The target is bacterial NADH-quinone oxidoreductase subunit C.

Target sequence: MTRNDLVVDKLRAALGAAVEEISDFRDERTIFVPKNKLIETCRLLRDDPALRYNFLSDIVADDYLPDFPRFVVSYHLLSMPNKHRLRLRVWVDDPDDGPPTLADVWPIATWLEMEVYDLMGVRFAGNGSLRRLFLPEDWQGHPLRKDYPLGYEEVQFSFNWQEIDAKKPYAKQ

Starting minibinder sequence: MYETAPILFRLMTAALLNDDPDLLQEVFDAARRFFRDYYDEMDDFLRSFMRNLLSEMQYFLDYFEAERRQ

Here is the predicted structure of the unmutated complex.
Amino acid sequence: MTRNDLVVDKLRAALGAAVEEISDFRDERTIFVPKNKLIETCRLLRDDPALRYNFLSDIVADDYLPDFPRFVVSYHLLSMPNKHRLRLRVWVDDPDDGPPTLADVWPIATWLEMEVYDLMGVRFAGNGSLRRLFLPEDWQGHPLRKDYPLGYEEVQFSFNWQEIDAKKPYAKQ
Amino acid sequence: MYETAPILFRLMTAALLNDDPDLLQEVFDAARRFFRDYYDEMDDFLRSFMRNLLSEMQYFLDYFEAERRQ
């Protein structure tokens, strides 16, 4: 039994049919879970003595416009004891009603969630610290979204350039 | 300042992915100096991030020490 198989067996035993799509890329397993099962899943992955995913290394959002659901949030996990990586994915249809915060599971999640909010506009329920991290507070829009207007950041840059010159993001072209 | 904290996190990530406790120690020492030297200039969000980051680095340094004794 591979470690990838063990993870799936543990999740199916705990979550049953809620475990959604499973895929692999270069030995990294990806598991889709429902948004409302995310915290339960993450606590199992962290706390189960055979799993012990004790490090959240990244949170990334992808925009699949015009597809529905539009957004996917990916969570990159590492078990240091087992030297094993895992990716969880959650579909998000409304970015203003995003996944629950993982701050109580891995405290670093608070910061990683702020990055996703700043660039992609996904709000993590229960994260009271969401704010513009890289862009100015008055910046309009989320530059990694596919429907972000070309030249939009140039207009905002021209309007308040003296406040954002050292923090300018790369334009999405 | 907000640029330094994500860099420290990414260096921690690299140390963990490469199973490299010496790099993690160097990153931890750099993060402690950054937190000490710039604490009064940090806002509450950055202070909270740095506390969490330092706590997590210490946890993994302790993990590596326990593994080394095995």

Every structure and binding outcome here is predicted by computation, and none has been measured.

## Step 1: L16W

Problem: L16, in the binder's first helix, rests against target F55 and M80. State whether L16W is favourable or unfavourable for binding.

Solution: Strongly unfavourable, the prediction says, so the starting design remains the running best. The variant cannot be placed reliably on the target. Tryptophan is hydrophobic like leucine, but probably too bulky for this space.

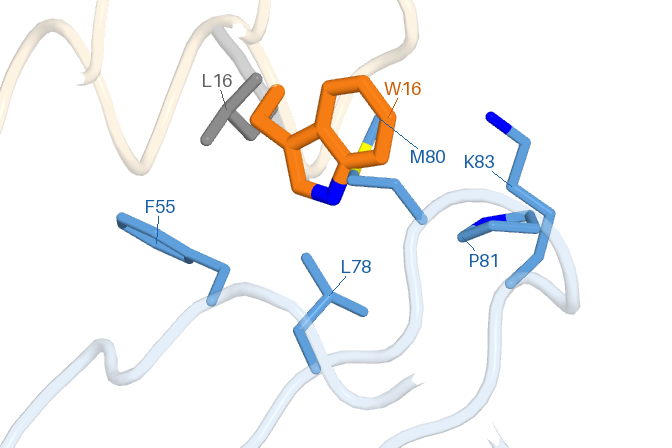
L16W, laid onto the earlier design's pose, with the old side chain in gray, the new one in orange and target F55, L78, M80, P81 and K83 in blue. Only one of the repeated predictions is pictured each time, with dashes for its possible hydrogen bonds; the text goes by what most predictions agree on, which may be fewer bonds.

## Step 2: Y2F

Problem: Binder Y2 touches target W111 and L133 and hydrogen-bonds to R131. Does Y2F weaken binding?

Solution: No, predicted binding looks unaffected, and the running best keeps Y2. Phenylalanine loses the hydrogen bond and only grazes W111 and L133, which suggests that these contacts contribute little.

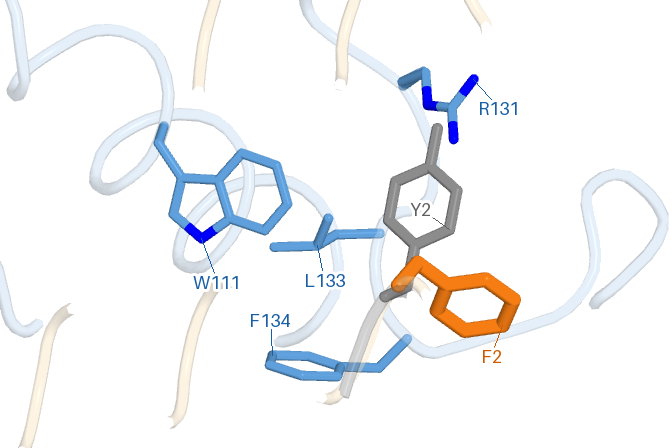
Y2F beside target W111, R131, L133 and F134.

## Step 3: L17W+F45S+N52T+F60Y

Problem: Binder L17 brushes target L78 and R85. In the binder's third helix, F45 meets target S129 and R131, N52 meets target P107, and F60 lies against target N54, F55 and M80. With L17W+F45S+N52T+F60Y, is binding tightened or loosened?

Solution: Loosened, by the look of the prediction, and the set is dropped. No dependable model of the complex emerges. The larger side chains at 17 and 60 may crowd the interface, but no single substitution can be blamed.

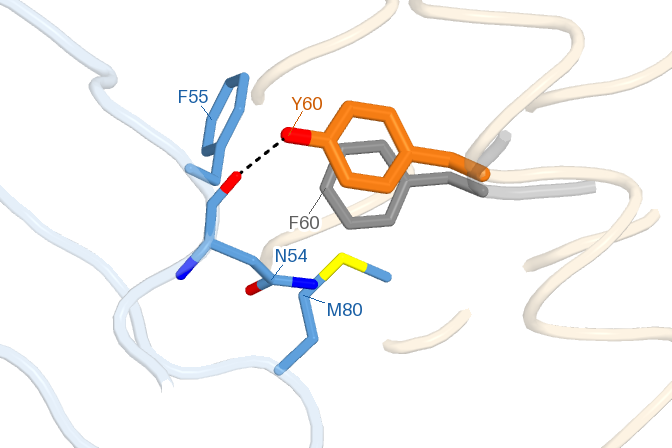
F60Y beside target N54, F55 and M80.

## Step 4: F9V+E56K

Problem: F9, in the binder's first helix, sits among target F55, S57, I108 and L112. Binder E56 reaches the same F55 from the third helix. State whether F9V+E56K is favourable or unfavourable for binding.

Solution: Highly unfavourable as modelled, and neither is kept. The binder's placement becomes uncertain. Valine probably leaves a gap where the ring sat, though the charge reversal at 56 could also matter.

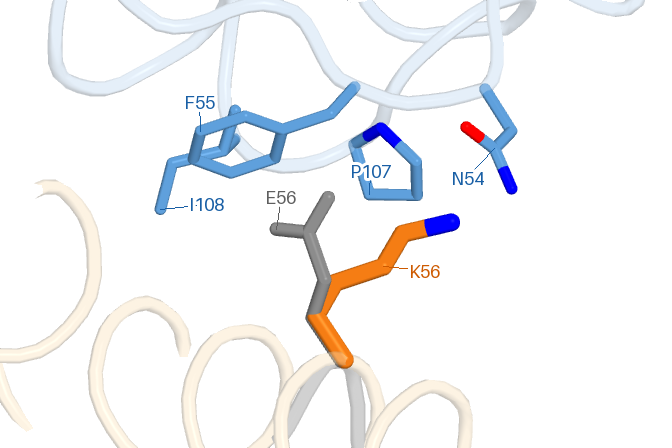
E56K, laid onto the earlier design's pose, near target N54, F55, P107 and I108.

## Step 5: L16Y+L17F+Y59L+F64Q

Problem: Binder L16 touches target F55 and M80, while L17 skims target L78 and R85. In the binder's third helix, Y59 hydrogen-bonds to target N54 and F64 contacts target M80. Does L16Y+L17F+Y59L+F64Q weaken binding?

Solution: Yes, predicted binding falls sharply, and the running best stands. With no trustworthy bound structure, crowding at 16, a lost hydrogen bond at 59 and poorer hydrophobic cover at 64 all remain possible causes.

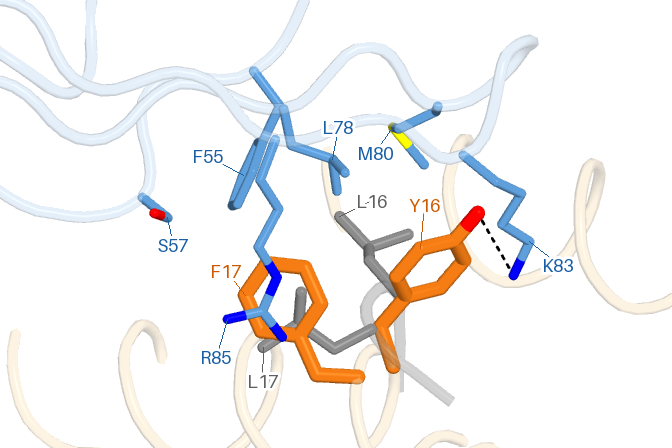
L16Y+L17F among target F55, S57, L78, M80, K83 and R85.

## Step 6: R10L+Y59L+Y63F+E67P

Problem: R10, in the binder's first helix, forms salt bridges with target D58 and E115 and hydrogen-bonds to the S57 backbone. Binder Y59 hydrogen-bonds to target N54. Binder Y63 lies against target M80 and P81, hydrogen-bonding to the M80 backbone, and binder E67 just reaches target K83. With R10L+Y59L+Y63F+E67P, is binding tightened or loosened?

Solution: Greatly loosened, going by the model, and the set is discarded. No clear binding arrangement is found. Leucine cannot replace arginine's pairing with the acidic residues, and proline may disturb the third helix, but these effects cannot be separated.

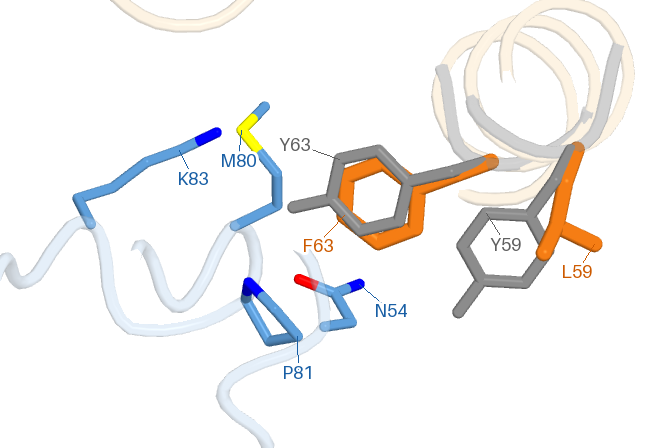
Y59L+Y63F, laid onto the earlier design's pose, near target N54, M80, P81 and K83.

## Step 7: M12E

Problem: M12, in the binder's first helix, leans on target F55. State whether M12E is favourable or unfavourable for binding.

Solution: Strongly favourable in the prediction, and M12E enters the running best. E12 still touches F55, and binder L17 now settles against target R85. These contacts alone hardly explain so large a gain. Perhaps glutamate's carbon stem serves the ring while its charged tip suits the surrounding water.

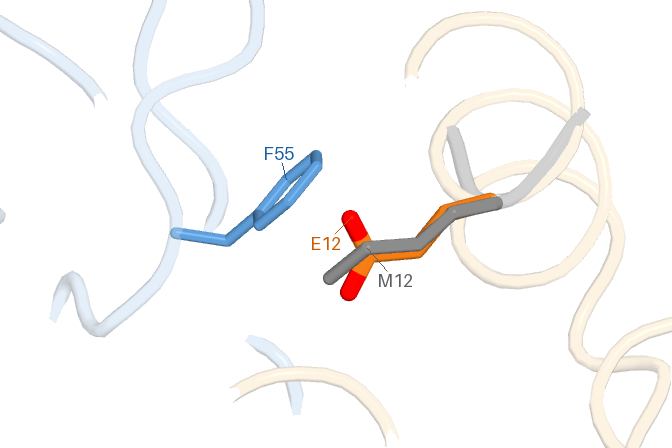
M12E beside target F55.

## Step 8: D43R+F45Y

Problem: D43, in a binder loop, forms a salt bridge with target R131. In the running best, binder F45 contacts target W111, M114 and S129. Does D43R+F45Y weaken binding?

Solution: Yes, it is predicted to do so severely, and both are left behind. The model finds no convincing fit. Arginine at 43 would face another positive charge in R131, so repulsion is plausible, although the added hydroxyl at 45 may contribute.

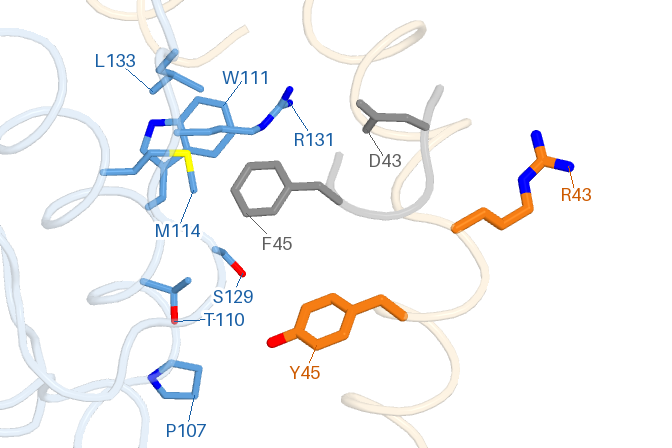
D43R+F45Y, laid onto the earlier design's pose, near target W111, M114, S129 and R131.

## Step 9: F49L+Y63F

Problem: In the binder's third helix, F49 touches target I108 and W111. Binder Y63 rests on target M80 and P81 and hydrogen-bonds to the M80 backbone and to K83. With F49L+Y63F, is binding tightened or loosened?

Solution: Tightened, by the look of the model, and both join the running best. L49 touches only W111, and F63 stays against M80 and P81 without the hydrogen bonds. Binder Y2 and L46 also lose contact with W111. These losses do not explain the gain, but they suggest that the hydroxyl at 63 is dispensable.

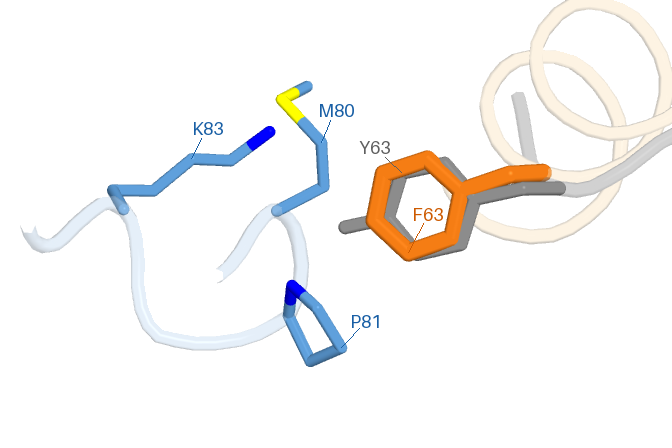
Y63F beside target M80, P81 and K83.

## Step 10: L16Y

Problem: Binder L16 still lies against target F55 and M80. State whether L16Y alone is favourable or unfavourable for binding.

Solution: Very unfavourable, as computed, so leucine stays. The variant has no well-defined position on the target. As with tryptophan, a rigid ring probably fits poorly where a smaller, branched side chain sat.

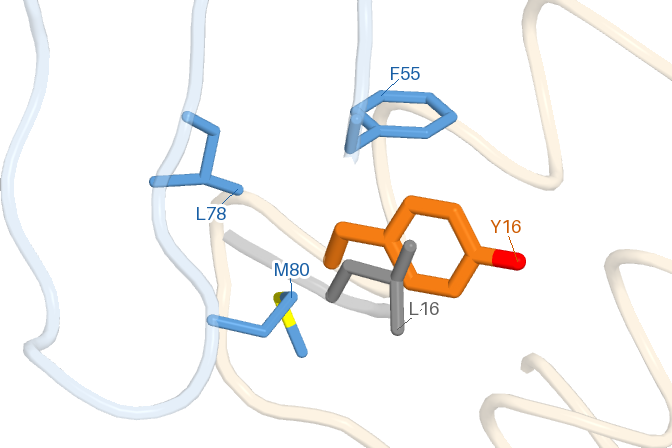
L16Y beside target F55, L78 and M80.

## Step 11: L16F

Problem: Phenylalanine offers a ring with no polar group in place of binder L16, against target F55 and M80. Does L16F weaken binding?

Solution: Yes, modelled binding is much weaker, and L16 is retained. F16 reaches the same target residues, but binder F45 loses contact with target W111. With tryptophan, tyrosine and phenylalanine all faring badly, size or shape is a likelier cause than polarity.

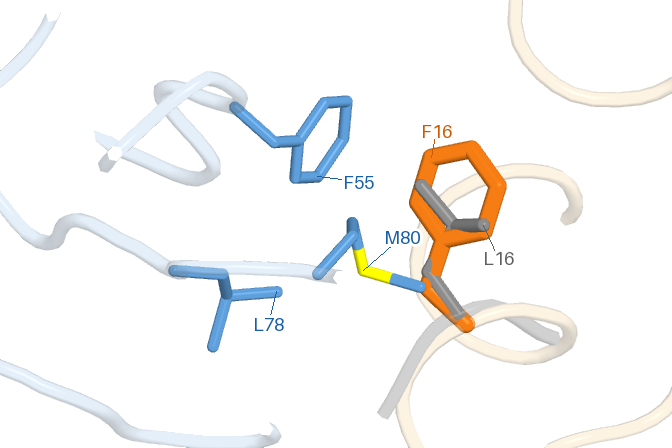
L16F beside target F55, L78 and M80.

## Step 12: I7L+F45A+L49F+N52V

Problem: I7, in the binder's first helix, has no lasting target contact. In its third helix, F45 touches target W111, M114 and S129, L49 touches target W111, and N52 touches target P107. With I7L+F45A+L49F+N52V, is binding tightened or loosened?

Solution: Tightened, according to the prediction. All four pass into the running best, undoing the earlier F49L. L7 still lacks a steady target partner, and A45 only brushes target W111 and R131. The restored F49 meets target I108 and W111, V52 meets target P107 and I108, and binder L46 regains W111. Better hydrophobic cover of this target helix may be the reason, though no substitution can take the credit alone.

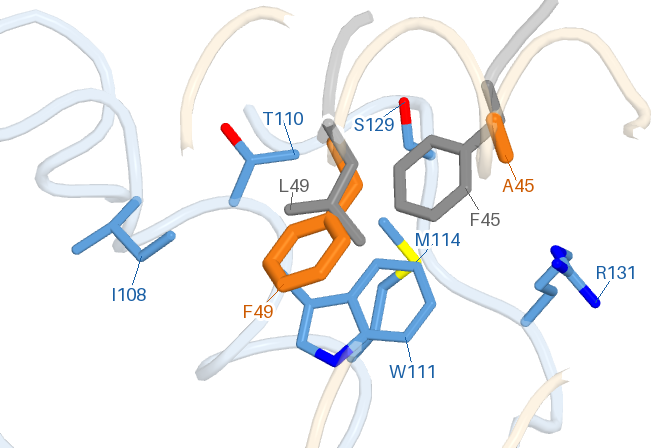
F45A+L49F near target I108, W111, M114, S129 and R131.

## Step 13: F60V

Problem: F60, in the binder's third helix, spans target N54, F55 and M80. State whether F60V is favourable or unfavourable for binding.

Solution: Markedly unfavourable in the model, so F60 remains. V60 touches F55 and M80 but not N54. Binder F64 loses target M80, while binder Y59 gains it and binder L16 gains target L78. Valine seems too small to fill the site, and the shifted contacts apparently do not compensate.

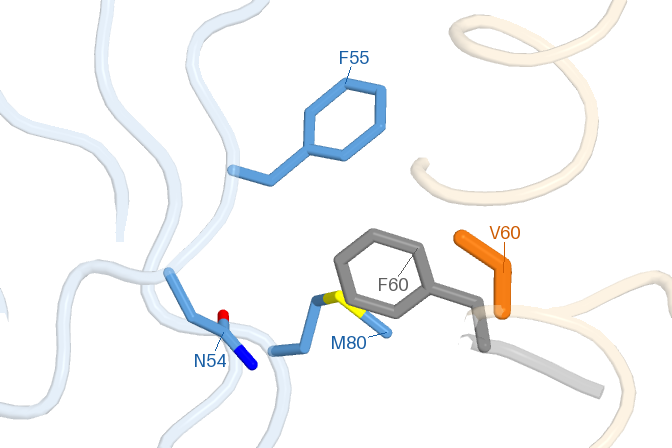
F60V beside target N54, F55 and M80.

## Step 14: P6H+E12F+D43R+E67W

Problem: In the binder's first helix, P6 rests on target W111 and E12 on target F55. Binder D43 and E67 form salt bridges with target R131 and K83, respectively. Does P6H+E12F+D43R+E67W weaken binding?

Solution: Yes, a large loss is predicted, and the running best is unchanged. The complex is too uncertain to read contacts from. Removing the acidic partners of R131 and K83 is a plausible cause, as is the extra bulk at 6 and 12.

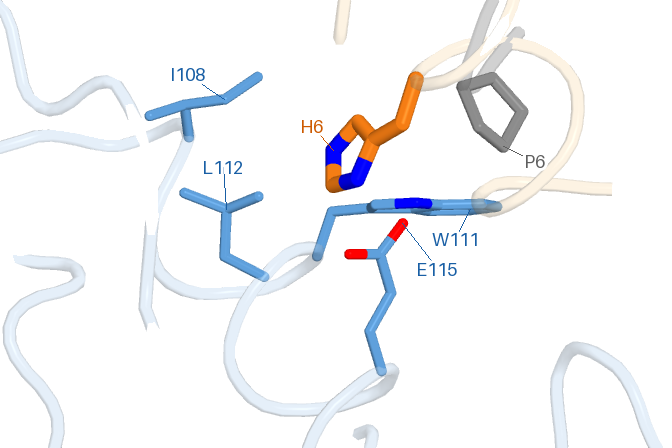
P6H, laid onto the earlier design's pose, near target I108, W111, L112 and E115.

## Step 15: F63M+F64L

Problem: Late in the binder's third helix, F63 covers target M80 and P81, and F64 also touches M80. With F63M+F64L, is binding tightened or loosened?

Solution: Much loosened, to judge by the prediction, and both rings stay. M63 touches only P81, L64 keeps M80, and binder P6 loses target W111. Hydrophobic character alone seems insufficient, and at least one of these positions probably needs a broad aromatic face.

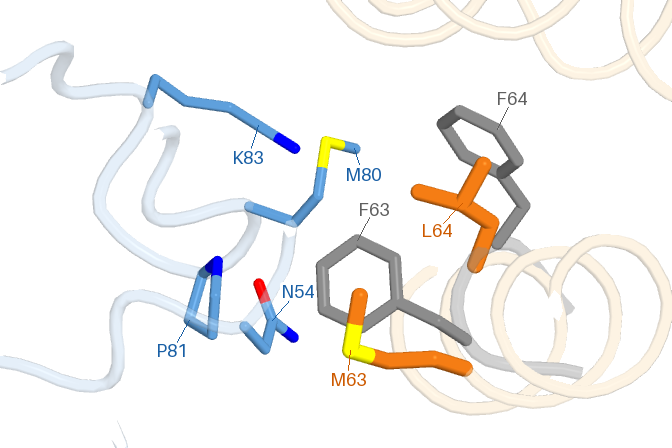
F63M+F64L near target N54, M80, P81 and K83.

## Step 16: P6N+F60L

Problem: Binder P6 contacts target W111, and binder F60 contacts target N54, F55 and M80. State whether P6N+F60L is favourable or unfavourable for binding.

Solution: It is expected to be very unfavourable, and neither is adopted. N6 touches target F134 instead of W111, L60 keeps F55 and M80 but misses N54, and binder L16 gains target L78. The resemblance to F60V points to the missing ring, although P6N may share the blame.

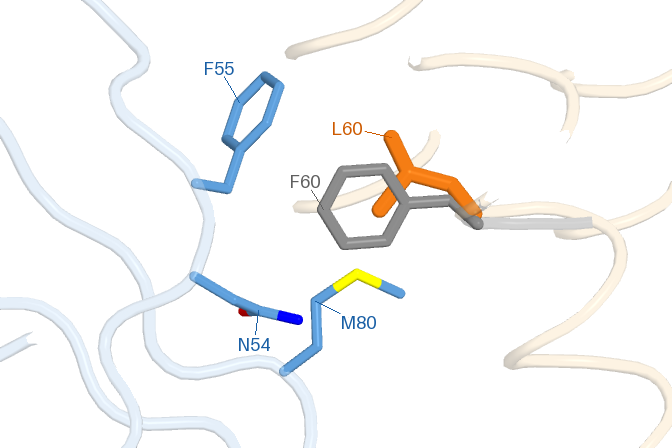
F60L beside target N54, F55 and M80.

## Step 17: L17Y+D19A+F49I+E56A

Problem: Binder L17 lies against target L78 and R85, and D19, in a binder loop, forms a salt bridge with target K83. Binder F49 meets target I108 and W111, and binder E56 meets target F55. Does L17Y+D19A+F49I+E56A weaken binding?

Solution: Yes, computed binding is far weaker, and none is carried forward. Without a reliable placement, the cause is open. Alanine cannot form the salt bridge, tyrosine may crowd position 17, and the smaller side chains at 49 and 56 may cover less of the target.

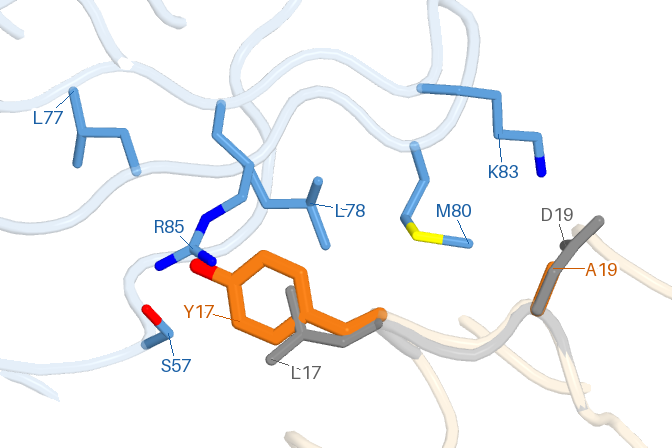
L17Y+D19A, laid onto the earlier design's pose, near target L78, M80, K83 and R85.

## The resulting design

The best design overall comes from step 12. It differs from the start by I7L+M12E+F45A+N52V+Y63F and is predicted to bind far better, with a confidently modelled interface.

Its sequence: MYETAPLLFRLETAALLNDDPDLLQEVFDAARRFFRDYYDEMDDALRSFMRVLLSEMQYFLDFFEAERRQ

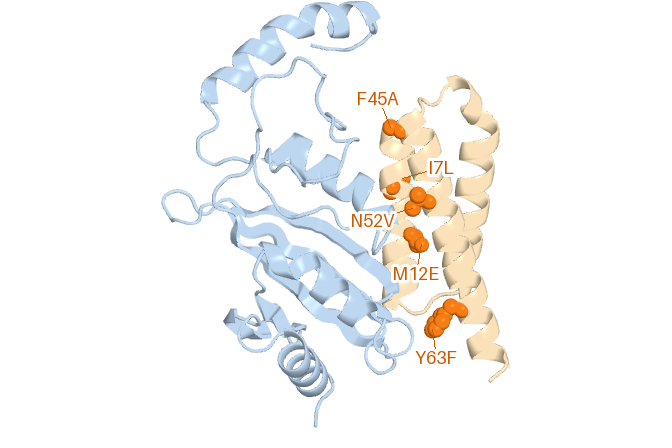
The whole final complex, with the target in pale blue, the binder in pale orange and side chains that differ from the start as orange spheres.

## What the target wants

The predictions favour a close hydrophobic fit around target F55 and M80, supplied by the binder's first and third helices. The clearest evidence comes from single substitutions in the binder: leucine is preferred to aromatic residues at 16, phenylalanine to valine at 60, and glutamate to methionine at 12.

Combined substitutions suggest, less directly, keeping phenylalanine at binder positions 9, 63 and 64, and covering target P107, I108 and W111 with binder P6, L46, F49 and V52. The favoured design also pairs charges: binder R10 with target D58 and E115, binder D19 and E67 with target K83, and binder D43 with target R131.

The hydroxyls at binder positions 2 and 63 and the ring at 45 appear dispensable. The predictions argue against adding a ring at 16 or shrinking the one at 60 and, more tentatively, against giving up the rings at 9, 63 and 64 or removing or reversing the paired charges.